# Side-chain changes in a nanobody designed against a Rieske iron-sulfur subunit

Target, the cytochrome bc1 complex Rieske iron-sulfur subunit from Streptomycetaceae (possibly one domain of it): MTEGATRRTVLATGAAALVAPVAACGGGSSGTGEDLGSTSDVPEGGGKVFKEQKVVVTQPKKDDFKAFSAICTHEGCTVNVVANGTIDCPCHGSKFHIADGSVAHGPATRPLPTKSIKVEKNSIRLT

Starting binder, a 121-residue nanobody: QVQLQESGGGLVQAGGSLRLSCAASGRISGRYNMGWFRQAPGKEREFVAAIFWSYDYTNYADSVKGRFTISRDNAKNTVYLQMNSLKPEDTAVYYCAAVVPRGSGDYDQYWGQGTQVTVSS

A model of the two together, with the target as the first chain:
């Protein structure tokens, strides 16, 4: 009779720290009311890409959350980085401002479409 | 299909320098972007630097601008990260990444195994 109350330290070290979040993309659907995640995942002055739902959520100012399509308007690549106040596309280097999705750096020429979200307590939902 | 191999990590004192290399092999086209990400314990992986094929364009995280320089040797399919004026806050596993656009809005993204950089005070 083996009972394994094995500590999860190995799993936390091996799985959570080493598995890239982008590789852990589950099947996503763009449905109304879908829970994206916690507000704590979205840095002030920054943002988080929710790759499965194709949505990027930003917080340009404290408690001011915005959402945009994560689909770059140049050639349709999914953006992957939010840094330095911009949402960045990895394919050709387009950048979009976190405040309004407007183009900060080409080759894209059109802003990211907005997405509707609702923030309740610490949860962010697509609406 | 694409394999990325980092090298050049190690232990260095604050104020010192290291140069990371990342060699790409396998089925890789001549039109791909490369970059560096890093992950400190208990933190999310964060962007460090990228170099783009199409526009000879480089991009840096604000935290490393002026200290780090990304460059590449296309003949060797290798990207470099010269890291100067290192700080303890730069301590992390550094991951090489490659992005290969496939057209129609798709791309493949590849990761290296990572190389540890430790900056002691």
């Amino acid at each position: 009779m083996t009972e394994g109350a094995t500590r999860r330290t190995v799993l936390a070290t091996g799985a959570a720290a080493l598995v890239a979040p982008v590789a852990a993309c589950g099947g996503g659907s763009s449905g109304t009311g879908e829970d994206l995640g916690s507000t704590s995942d979205v840095p002030e002055g920054g943002g988080k890409v929710f790759k499965e739902q194709k949505v990027v959520v930003t917080q340009p100012k404290k408690d001011d959350f915005k959402a945009f399509s994560a689909i770059c308007t140049h050639e349709g690549c999914t953006v992957n980085v939010v840094a330095n106040g911009t949402i960045d596309c990895p394919c050709h280097g387009s950048k979009f401002h976190i405040a309004d999705g407007s183009v900060a750096h080409g080759p894209a020429t059109r802003p990211l479409p907005t997405k509707s979200i609702k923030v309740e307590k610490n949860s962010i939902r697509l609406t | 299909q694409v394999q990325l191999q980092e090298s050049g990590g190690g232990l260095v004192q604050a104020g010192g320098s290291l140069r990371l290399s990342c060699a790409a092999s396998g089925r890789i086209s001549g039109r791909y972007n490369m970059g560096w990400f890093r992950q400190a314990p208990g933190k999310e992986r964060e962007f460090v630097a990228a170099i783009f094929w199409s526009y000879d364009y480089t991009n840096y995280a604000d935290s490393v601008k002026g200290r780090f320089t990304i460059s590449r040797d296309n003949a060797k399919n290798t990207v470099y990260l010269q890291m100067n004026s290192l700080k303890p806050e730069d301590t992390a596993v550094y991951y090489c990444a490659a992005v290969v656009p496939r057209g129609s809005g798709d791309y493949d993204q590849y990761w290296g195994q990572g190389t540890q950089v430790t900056v002691s005070s």

The site comprises the target's loop residues E75–V79, N84, P90–H92 and H105, strand residues including N80, V81, D88, G93 and K95, and the helical K51. Numbering is sequential along each chain and follows no antibody scheme. All structures and effects on binding are estimates from a prediction model, not measurements.

Each mutant is made from, and compared with, the working design, meaning the best design so far.

## V99Q

The binder's V99, in CDR3, packs against the target's P90. Set against the working design, the V99Q mutant is predicted to bind far more weakly.

The model cannot place it reliably on the target. Glutamine is longer than valine and ends in a polar amide, which probably suits the nonpolar proline ring poorly.

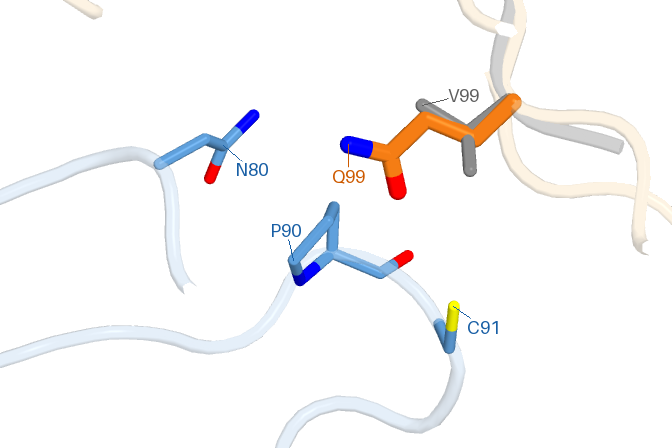
V99Q superposed near N80, P90 and C91, with the old side chain gray, the new one orange and target residues blue. Here and below, any dashes link polar atoms that lie close in one sampled model; the text goes by what most predictions agree on, which may be fewer bonds.

## Y57L, G105F and Y107M

The binder's Y57, in CDR2, contacts the target's G93 and H105 and hydrogen-bonds to K95. In CDR3, G105 makes a backbone-to-backbone hydrogen bond with the target's E75, while Y107 lies against C77, T78, P90 and C91 and hydrogen-bonds to the T78 backbone. The binder carrying all three changes greatly underperforms the working design in modelled binding.

No dependable complex emerges. Methionine lacks tyrosine's ring and hydroxyl, and phenylalanine could restrict the backbone at 105, but the effects cannot be separated.

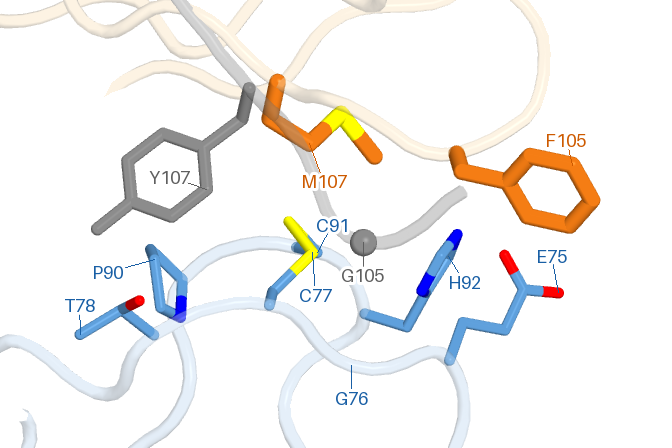
Y107M and G105F superposed near target residues E75–T78 and P90–H92.

## N33W

The binder's N33, in CDR1, hydrogen-bonds to the backbone of the target's P90 and C91. With N33W, affinity is expected to fall sharply.

The binding mode becomes uncertain. A small amide can reach backbone groups at close range, whereas an indole probably crowds the loop without reproducing those bonds.

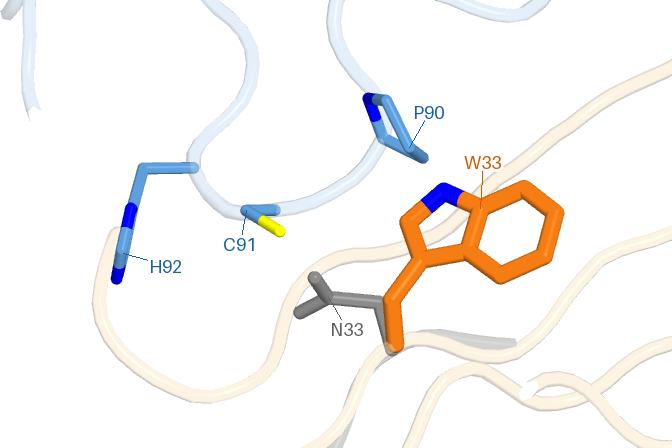
N33W superposed near target residues P90, C91 and H92.

## Y55R

The binder's Y55, in CDR2, rests on the target's H92 and P107. The Y55R mutant is predicted to bind more tightly than the working design, and the change is carried forward.

R55 makes no persistent target contact, and the binder's Y107 loses its packing against T78. The contacts do not explain the gain, although a ring beside H92 and P107 is apparently dispensable.

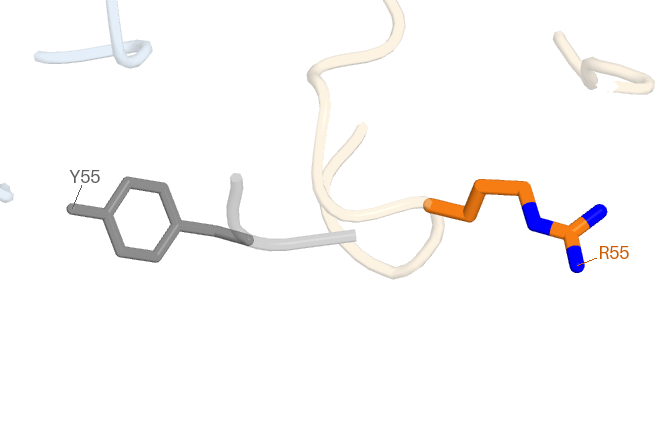
Y55R in superposed binders, with no target residue near enough to draw.

## S54Y

The binder's S54, in CDR2, has no stable contact with the target. The model estimates that S54Y greatly diminishes binding.

Y54 reaches the target's H92 and P107, and the nanobody shifts. The binder's W53 gains packing against H92 and its N59 against K95, while its Y57 loses packing against G93. The added contacts may come at the expense of the overall fit.

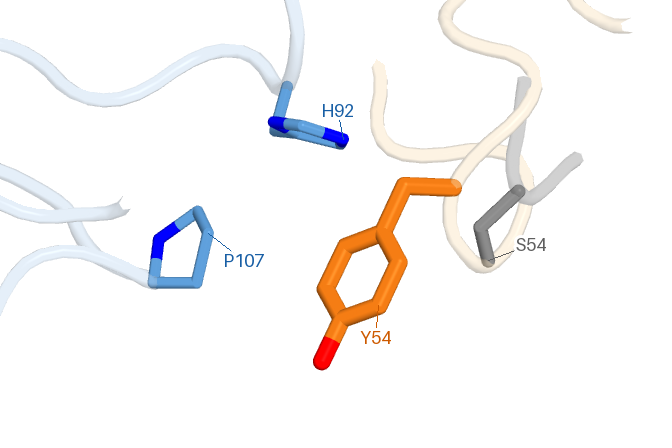
S54Y in superposed binders, beside target residues H92 and P107.

## F52H, Y57N and Y107W

The binder's F52, in CDR2, covers the target's C91, H92 and G93. Its Y57 contacts G93 and H105 and hydrogen-bonds to the G93 backbone, and its Y107 contacts C77, P90 and C91 and hydrogen-bonds to the T78 backbone. Compared with the working design, this mutant's computed binding is far inferior.

No convincing orientation is found. Two aromatic residues become smaller and more polar while a third grows, and any of these changes could spoil the fit.

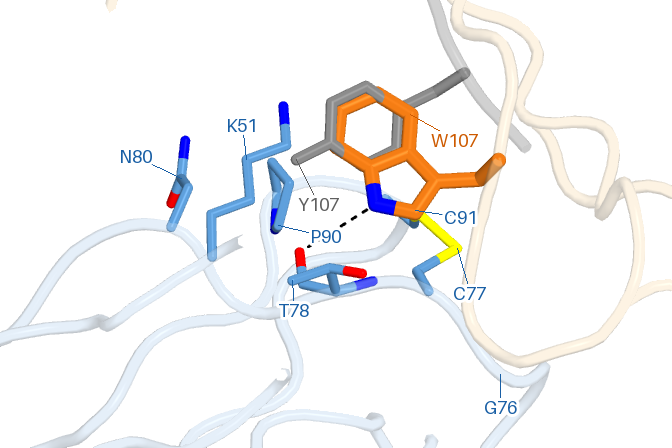
Y107W among target residues including C77, T78, P90 and C91.

## S54E, R55Y and D56G

None of these three adjacent CDR2 residues of the binder touches the target consistently. The mutant carrying all three changes underperforms the working design in predicted binding.

E54 now contacts the target's H92 and the restored Y55 contacts P107, while G56 stays clear. The loss agrees with the earlier results at 54 and 55, but cannot be assigned to one change.

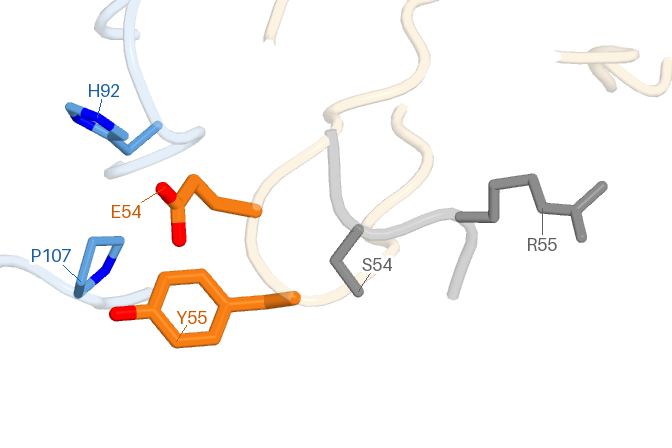
R55Y and S54E in superposed binders, beside target residues H92 and P107.

## S104R

The binder's S104, in CDR3, only grazes the target's E75. With S104R, affinity is expected to increase, and the working design now carries Y55R and S104R.

R104 also makes only marginal contact with E75. A positive charge near the glutamate plausibly helps, although no salt bridge appears in the model.

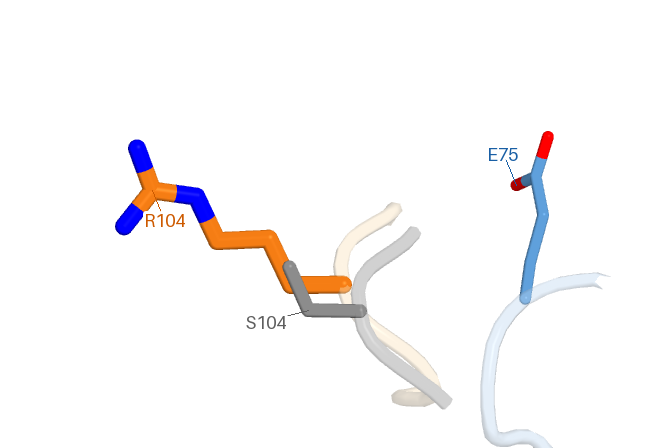
S104R in superposed binders, beside target residue E75.

## F52M

The binder's F52 spans the target's P90, C91, H92 and G93. The F52M mutant is predicted to bind far less tightly than the working design.

Its position on the target is unresolved. Methionine is also hydrophobic, so the loss suggests that this stretch needs the flat, rigid shape of a phenyl ring.

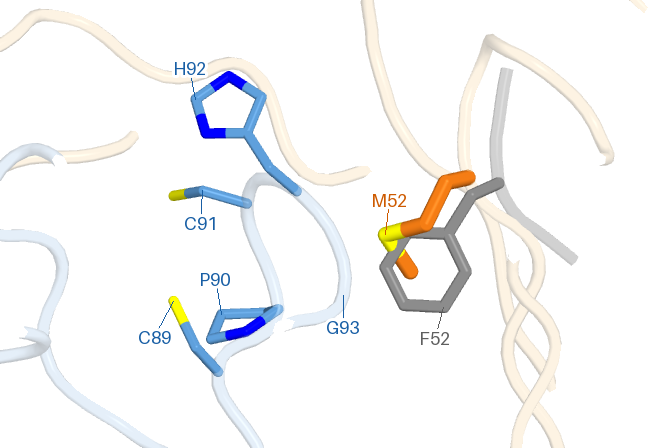
F52M beside target residues C89–G93.

## Y107R

The binder's Y107 lies against the target's C77, T78, P90 and C91 and hydrogen-bonds to the T78 backbone. The model estimates that Y107R severely weakens binding.

The complex is no longer well defined. Arginine can donate hydrogen bonds, but it probably cannot replace the ring's packing, and it brings a charge to an uncharged patch.

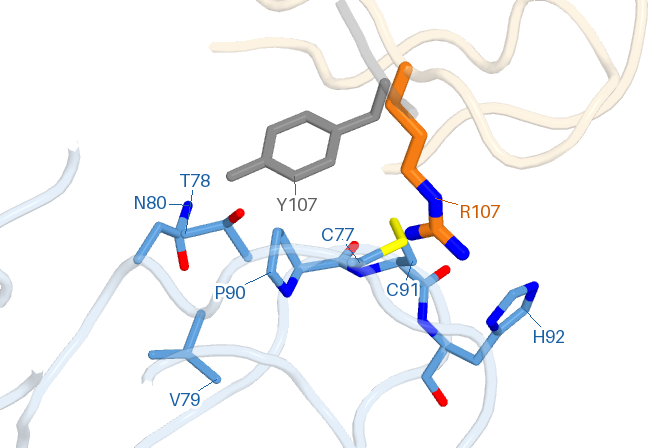
Y107R superposed near target residues C77–N80 and P90–H92.

## Y32I, F52Y and V99I

The binder's Y32, in CDR1, has no lasting target contact, its F52 spans the target's P90–G93, and its V99 packs against P90. Set against the working design, the mutant has much weaker predicted binding.

I32 stays off the target and I99 keeps P90, while Y52 contacts C91–G93 but not P90. The nanobody moves, losing the backbone hydrogen bonds from its Y60 and D62 to the target's N84 and from its G105 to E75. The added hydroxyl at 52 is a possible cause, but is not tested alone.

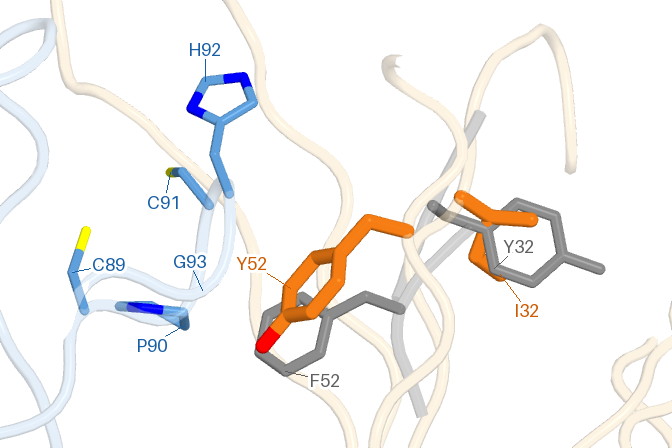
F52Y and Y32I, with target residues C89–G93.

## Y107S

The binder's Y107 bridges the target's C77–T78 and P90–C91 segments and bonds to the T78 backbone. The binder carrying Y107S falls far short of the working design in computed binding.

It finds no reliable placement. Serine keeps a hydroxyl but has neither tyrosine's reach nor its surface. Taken with Y107R, this suggests that both ring and hydrogen-bond geometry matter.

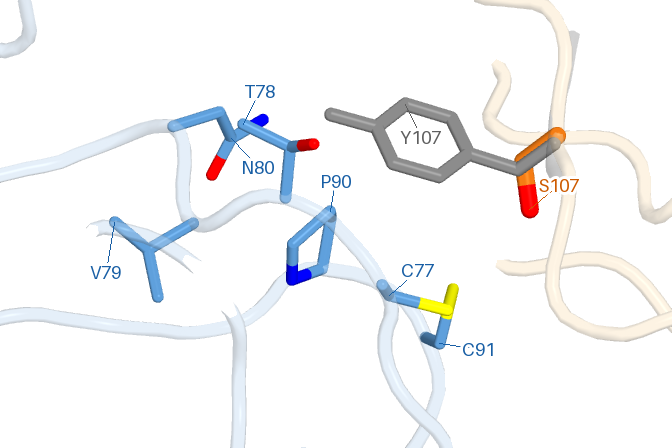
Y107S superposed near target residues C77–N80, P90 and C91.

## S54Y

The binder's S54 still makes no steady contact, and the change is now made with R104 present. With S54Y, affinity is expected to drop steeply.

Y54 contacts the target's P107, and the binder's P101 loses its packing against C91. A bulky residue at 54 again seems unfavorable, although the contacts do not show why.

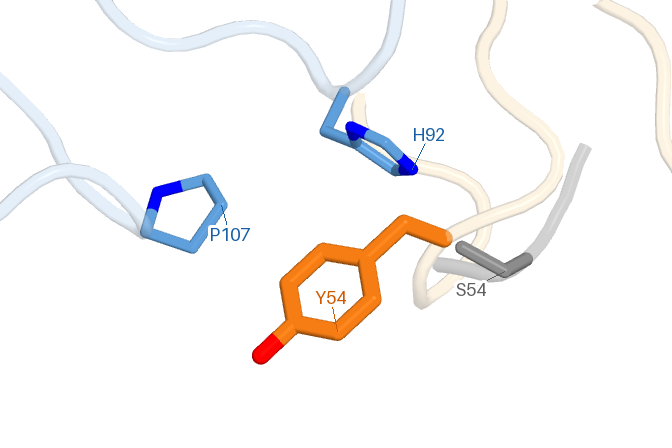
S54Y beside target residues H92 and P107.

## V99I

The binder's V99 sits against the target's P90. The V99I mutant is predicted to bind about as well as the working design, and is not carried forward.

I99 keeps the P90 contact, probably because isoleucine, unlike glutamine, remains branched and nonpolar. The binder's P101 loses C91 here too, so that loss alone is unlikely to explain the preceding result.

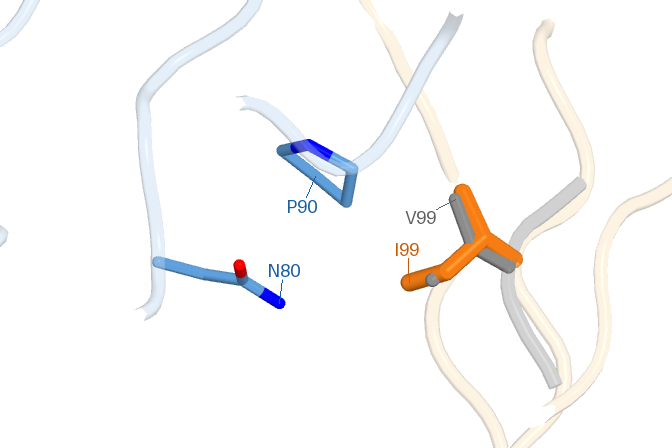
V99I beside target residues N80 and P90.

## F52Y, S54Y and V99I

The binder's F52 covers the target's P90–G93, its S54 has no regular contact, and its V99 touches P90. The model estimates that the three changes together greatly reduce binding.

Y52 contacts P90, H92 and G93, Y54 contacts H92 and P107, and I99 retains P90. The nanobody shifts, its W53 meets H92, and its Y57 and P101 lose G93 and C91 respectively. S54Y alone causes a large predicted loss, so this mutant says little about F52Y.

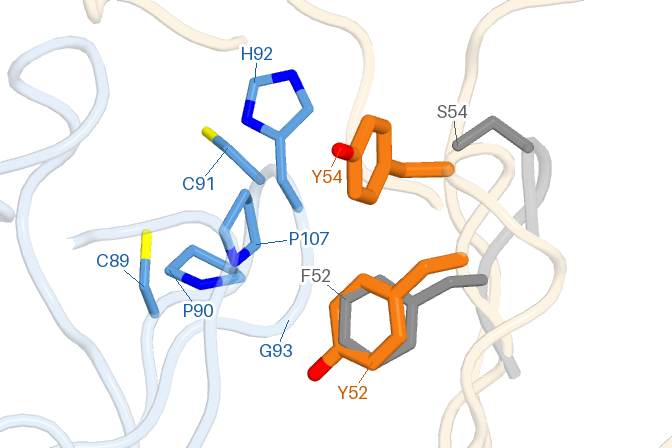
F52Y and S54Y beside target residues C89–G93 and P107.

## Y57L, V99I and P101I

The binder's Y57 packs against the target's G93 and H105, while in CDR3 its V99 contacts P90 and its P101 contacts C91. Set against the working design, the mutant is predicted to be the stronger binder, and all three changes are carried forward.

L57 only brushes H92, G93 and H105. I99 and I101 keep P90 and C91, and the binder's R104 now packs against E75. Isoleucine at 101 may fit the cysteine better or let CDR3 settle differently. V99I alone is neutral, which points to Y57L, P101I or the combination, without isolating a cause.

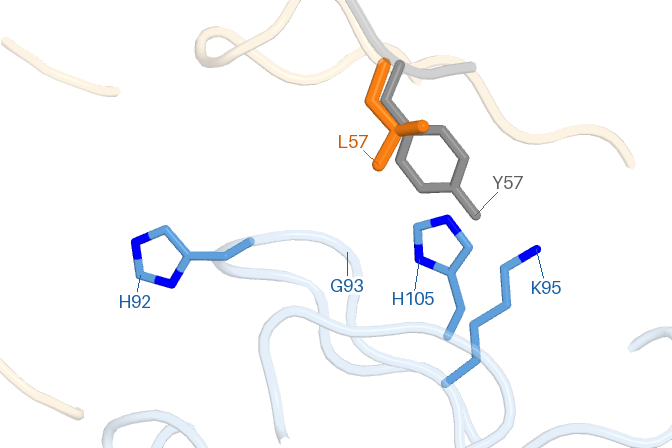
Y57L beside target residues H92, G93, K95 and H105.

## S54Y

The binder's S54 remains without a stable contact, now in a design carrying L57, I99 and I101. This mutant underperforms the working design in predicted binding, though by less than the earlier S54Y mutants.

Y54 contacts the target's H92 and P107, and the binder's W53 gains H92. Once more the extra packing brings no benefit, suggesting that bulk fits poorly here.

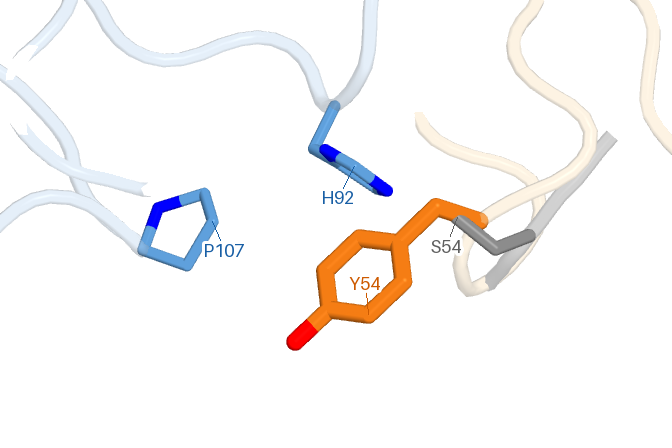
S54Y next to target residues H92 and P107.

## Final design

The best design carries Y55R, Y57L, V99I, P101I and S104R. It is predicted to bind far better than the starting nanobody, with a confidently modelled interface.

Final sequence: QVQLQESGGGLVQAGGSLRLSCAASGRISGRYNMGWFRQAPGKEREFVAAIFWSRDLTNYADSVKGRFTISRDNAKNTVYLQMNSLKPEDTAVYYCAAIVIRGRGDYDQYWGQGTQVTVSS

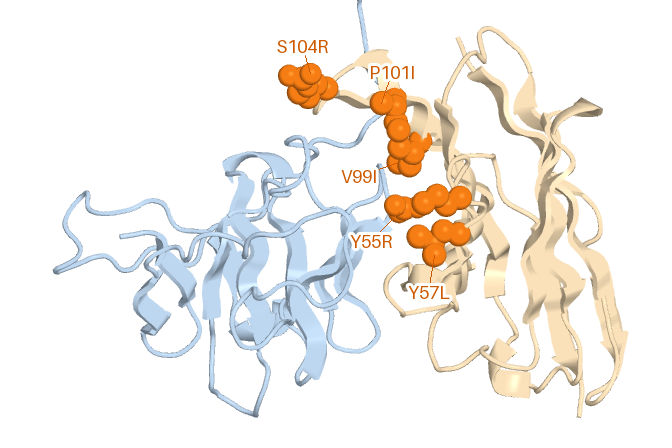
The final complex, with the target pale blue, the binder pale orange and the side chains that differ from the start as orange spheres.

## What the target wants from a binder

The predictions favor a close fit around the target's P90–G93 segment. On the binder, this means a small hydrogen-bonding amide at 33, phenylalanine at 52, valine or isoleucine at 99, and tyrosine at 107, which also reaches C77 and T78. Isoleucine at 101 packs against C91 in the best design, although its own contribution is unknown.

At the periphery, the predictions favor arginine at 104, near the target's E75, and arginine over tyrosine at 55, while position 57 accepts leucine in combination. The best design also retains the backbone bond from G105 to E75, packing of the framework's F37 and F47 against V81, and hydrogen bonds from N59 to D88 and K95 and from the Y60 and D62 backbones to N84. None of these residues is varied alone.

The predictions disfavor a bulky ring at 33, a long polar side chain at 99, and loss of the ring at 52 or 107. They also favor leaving serine at 54, since every mutant that adds contact with the target's H92 or P107 from there has weaker modelled binding.